# Fitting a minibinder to an Enterococcus MerR-type domain

How does a small protein grip a surface that is part oily and part charged? The target, an HTH merR-type domain-containing protein from Enterococcus, presents tyrosine, leucine and proline side chains alongside arginines and lysines. A binder has to cover the first group without stranding the charges of the second.

The target sequence: MYKISEVSKMIGFSVPTLRYYEELGISAPAKNKSGYREYSEADVEWLRFIHRLKHTGMDLESIKKYSQLRSQGDQTIEKRMKLLATQRNRLLTEKRKIEQHLTFLEEKQKTYKEMLADRDR

The starting minibinder, 84 residues long: SEEEEKEKMKIIARLYVDLIRDVAGDEIGMEYSMEFREDDNGDEVNHVEVKTSDGKEFSFSLDADTEVDNDEDFRDLIRYVLKQ

Nothing here is measured in a lab: every structure and every effect is a computed prediction. Each round makes replacements in the parent sequence, meaning the best design so far.

## The second helix and its surroundings

Does Y16A with L77A make the binder stick better? No, predicted binding is worse. In the parent sequence, Y16 rests on target P16, and L77, in the second helix, sits among target T17, Y20, Y21 and L60. The variant cannot be placed reliably. The alanines probably remove useful nonpolar surface, though their effects cannot be separated.

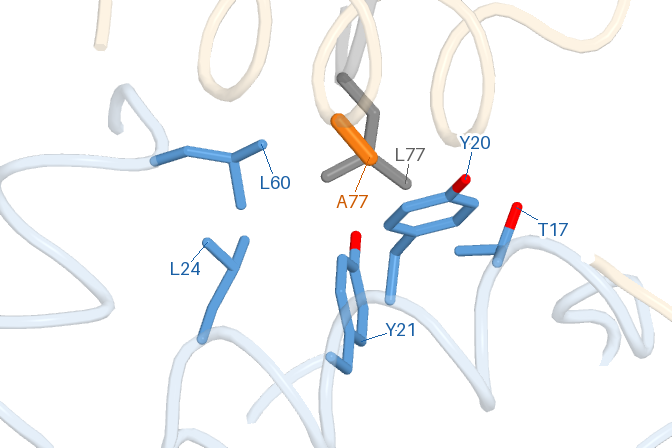
L77A beside target T17, Y20, Y21 and L60, with the old side chain gray, the new one orange and target residues blue. In every panel, a dashed line is a polar contact in that particular model; the discussion ignores those that don't recur across predictions.

Compared with the parent sequence, does the D39V, G42L and F74Y version bind better? No, modelled binding declines. Binder D39 normally forms a salt bridge with target R19, G42 grazes target Y36, and F74 lies on target P16. The new arrangement is uncertain, but valine cannot keep that charge pair, and the other replacements may add awkward bulk.

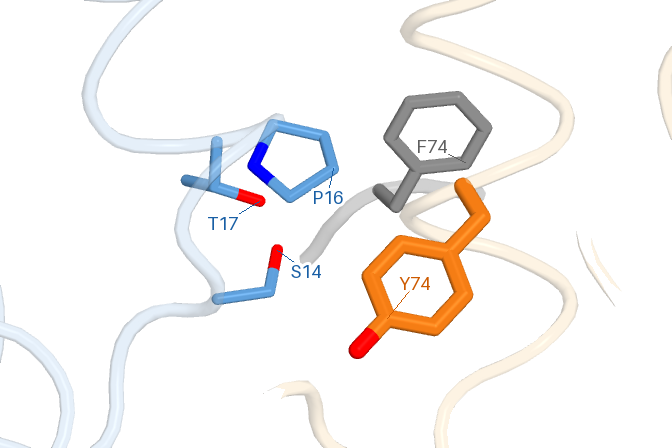
F74Y near target S14, P16 and T17.

Do D71L and L77Y push affinity up or down? Down, in the prediction, and no dependable bound arrangement emerges. Leucine cannot reproduce the hydrogen bond from binder loop residue D71 to target S14, while tyrosine may be too large for the space beside target Y20 and Y21.

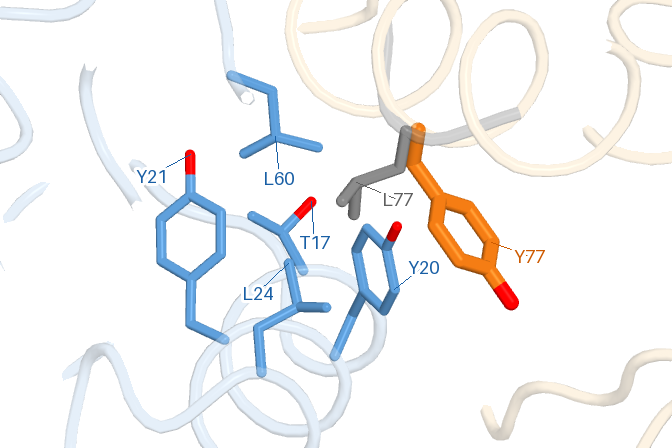
L77Y among target T17, Y20, Y21 and L60.

## The acidic loop and the contacts around target Y20

With R14L, N41D and D43E, does the binder become less sticky? No, it is predicted to be about equally sticky. In the binder's loop, D41 keeps the hydrogen bond to the target R37 backbone and adds a salt bridge to that arginine, but loses contact with target Y36. Binder E43 pairs with target K3 as D43 does, and position 14 makes no lasting contact. The parent sequence stays.

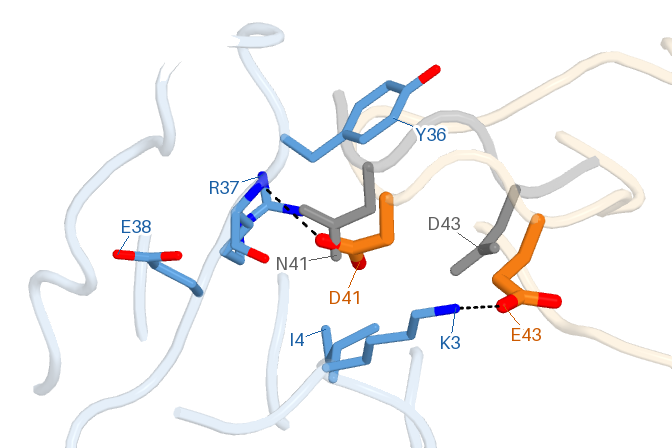
N41D and D43E with target K3, Y36 and R37.

Does N41D with V81L favor or disfavor binding? It favors predicted binding, and both replacements are carried forward. D41 again pairs with target R37, and L81, like the smaller valine, lies against target Y20. Binder D40 gains a salt bridge to target R19 and S59 a backbone hydrogen bond to target Y20, while L77 slips off target T17 and Y21. The previous round hints that L81 matters, but neither replacement is tested alone.

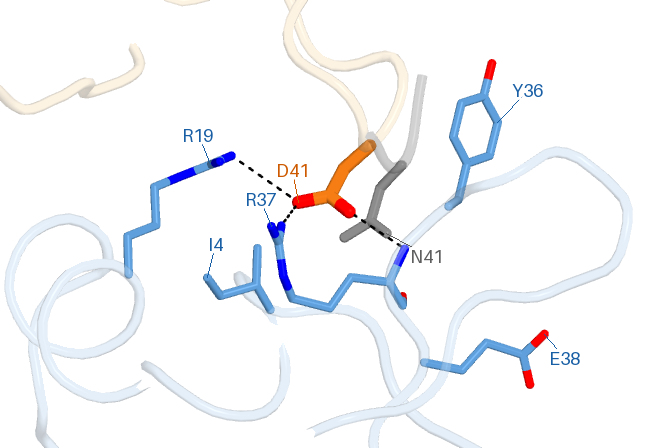
N41D near target R19, Y36 and R37.

Is S59D affinity-enhancing, affinity-reducing or affinity-neutral? Neutral, as computed, so it is not kept. This strand position bonds to target Y20 through its backbone, which aspartate preserves. The new charge sits near target E23, also negative, without an evident cost.

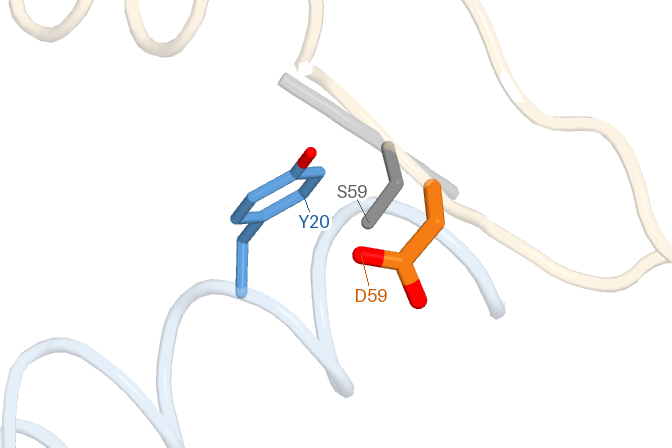
S59D beside target Y20.

## The nonpolar face of the second helix

Does L77V make the binder stick better? Yes, predicted binding improves greatly, and V77 joins the parent sequence. Leucine touches target Y20 and L60, whereas valine also reaches Y21. Binder F74 gains a backbone hydrogen bond to target T17, and Y80 settles against target K64. The shorter side chain plausibly lets the whole helix seat more closely.

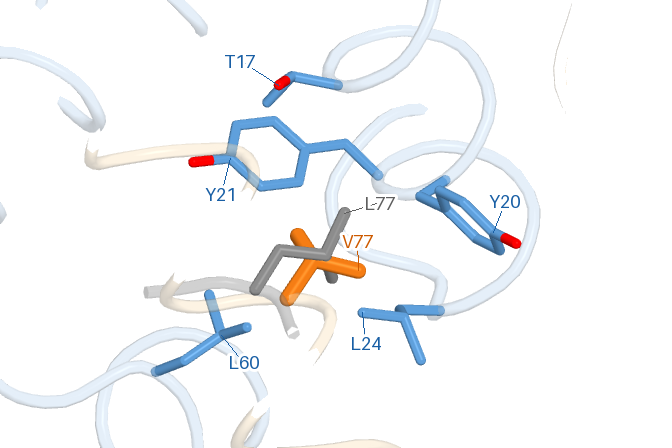
L77V among target Y20, Y21, L24 and L60.

Has binding improved over the parent sequence with F74H? No, it declines sharply in the prediction. Binder F74 covers target P16 and Y20, and the histidine variant has no trustworthy placement. A smaller, more polar ring probably suits this oily patch poorly.

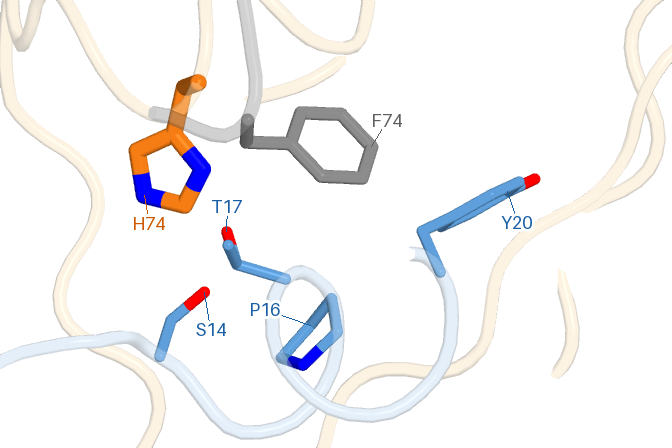
F74H near target P16, T17 and Y20.

Which way do D73G and V77D push affinity? Far down, as modelled, leaving the complex ill defined. Glycine removes the side chain with which binder D73 leans on target F13 and pairs with K54, and it may loosen the helix. Aspartate at 77 would bury a charge against target Y20, Y21 and L60.

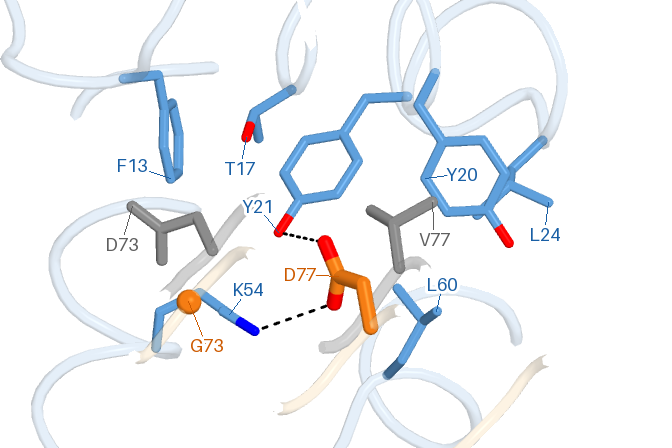
V77D and D73G with target F13, Y20, Y21, K54 and L60.

With S33E, H47R and V77I, does the binder become less sticky? Yes, it is expected to be much less sticky. Binder strand positions 33 and 47 have no consistent target contact before or after. Isoleucine keeps valine's partners and adds target T17, so the contacts alone do not explain the drop.

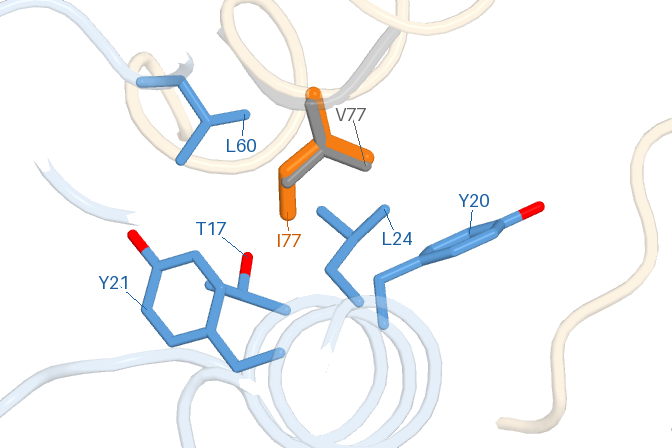
V77I among target T17, Y20, Y21 and L60.

Does V77I with L81M favor or disfavor binding? It disfavors computed binding. I77 again adds target T17, but M81 only brushes target Y20 and L24, and binder Y80 no longer rests against target K64. Both isoleucine variants fall behind, suggesting that position 77 has little spare room, although each carries other replacements.

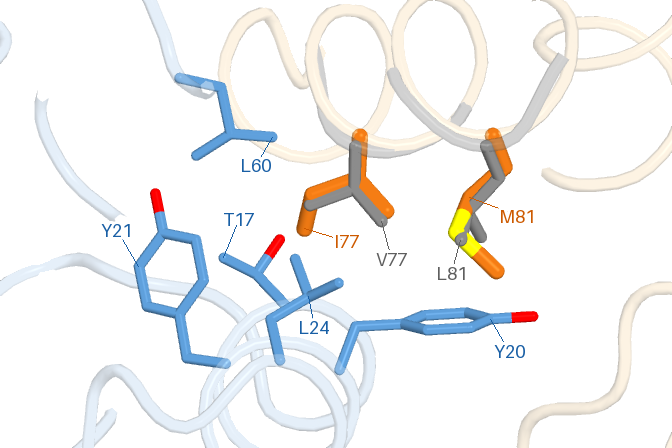
V77I and L81M with target Y20, Y21, L24 and L60.

Is the combination of D40E, Y80A and L81A affinity-enhancing, reducing or neutral? Strongly reducing, by prediction. Binder Y80 spans target L24, L60, E61 and K64, whereas A80 just skims L60. A81 leaves target Y20, and V77 loses target L60. E40 keeps the salt bridges to target R19 and R37 and adds K31, and polar contacts appear elsewhere, but these apparently cannot replace the lost packing.

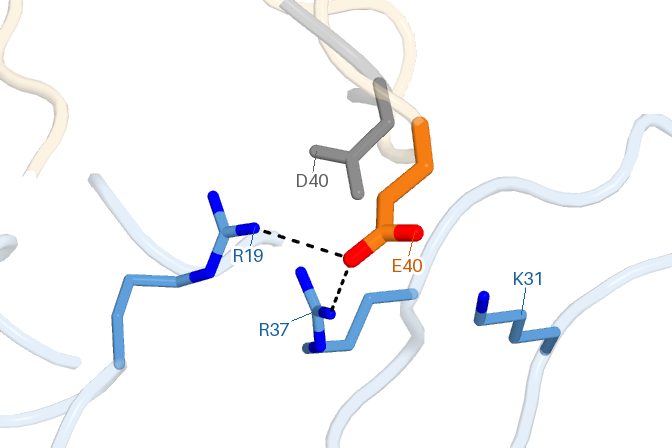
D40E with target R19, K31 and R37.

## The strands, the loop and the patch at target P16

Do D39A, S61N and L62R make the binder stick better? No, predicted binding is far worse, with no reliable docked structure. Alanine gives up the salt bridge to target R19. Binder S61 and L62 only graze target P16 in the parent sequence, but an arginine at 62 might disturb the binder's own packing.

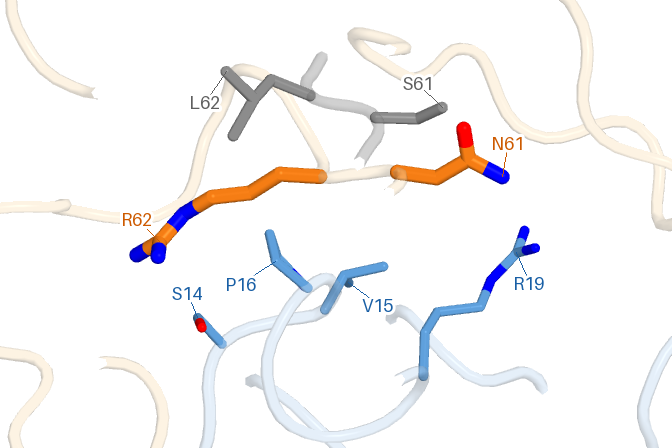
S61N and L62R, with the variant laid onto the earlier design's pose, near target S14, V15, P16 and R19.

Does the F74L version improve on the parent sequence? No, modelled binding declines. Leucine retains the contacts with target P16, Y20 and T17, and others appear elsewhere, so the contacts offer no clear reason. The loss is milder than with histidine, suggesting that nonpolar character matters and that phenylalanine's broad ring fits best of the three.

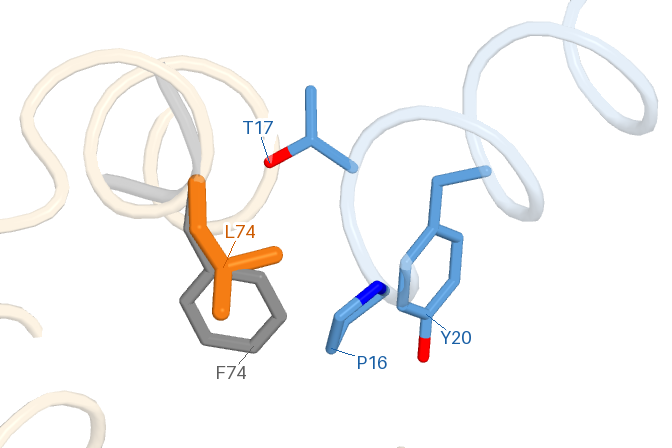
F74L beside target P16, T17 and Y20.

Do D39Y and D76E move affinity up or down? Down, as computed. E76 keeps the salt bridge to target K54 and adds contact with target L60. Y39, however, trades the charge pair with target R19 for contact with Y36, and binder D41 loses its bridge to R19 and its packing and backbone bond at target R37. The disrupted loop is the likelier cause.

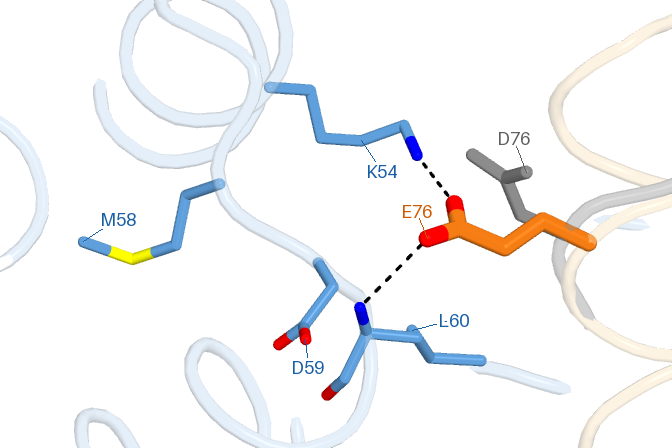
D76E near target K54 and L60.

With D40L, F60I and L62P, is the binder less sticky? Yes, far less so in the prediction. D40's salt bridges to target R19 and R37 give way to leucine's glancing contact with target G35 and Y36. Binder positions 60 and 62 still only brush target P16, though proline, lacking a backbone NH, may weaken their strand.

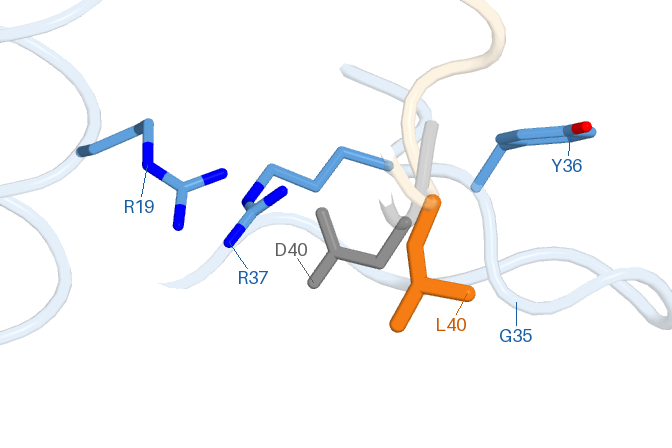
D40L with target R19, G35, Y36 and R37.

Do L15A, S59K and L62F favor or disfavor binding? They favor predicted binding, and all three are kept. Binder position 15 still makes no stable target contact, K59 retains the backbone bond to target Y20, and F62 touches target P16 as lightly as leucine does. Nearby, binder F60 now sits firmly against that proline. A subtle repacking may be responsible, but no single replacement can take the credit.

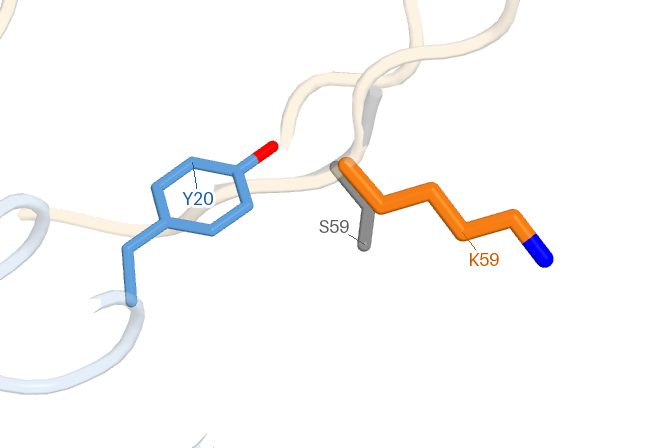
S59K beside target Y20.

## The whole interface

The best design carries L15A, N41D, S59K, L62F, L77V and V81L, and is predicted to bind far better than the start.

Its sequence: SEEEEKEKMKIIARAYVDLIRDVAGDEIGMEYSMEFREDDDGDEVNHVEVKTSDGKEFKFSFDADTEVDNDEDFRDVIRYLLKQ

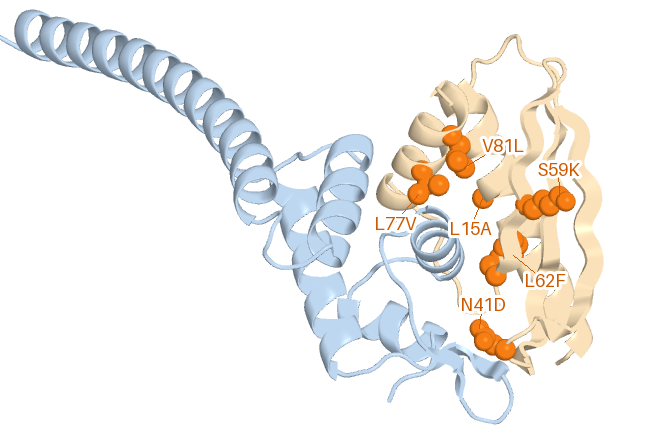
The final complex, with the target pale blue, the binder pale orange and side chains that differ from the start as orange spheres.

The predictions favor a binder helix with a closely fitted nonpolar face: phenylalanine at 74 over target P16 and Y20, a compact valine at 77 against target Y20, Y21 and L60, tyrosine at 80 across target L24, L60 and K64, and leucine at 81 on target Y20. The evidence is firmest at 74 and 77, where replacements are tested alone.

Around that face, they favor acidic side chains, with binder aspartates 39 to 41 meeting target R19 and R37, D71 bonding to target S14, and D73 and D76 meeting target K54. Binder Y16 and F60 help cover target P16, while position 59 works through its backbone and tolerates either charge.

They argue against extra bulk or charge at 77, a polar ring at 74, alanines on the helix face, and nonpolar or aromatic residues in place of the acids at 39 and 40.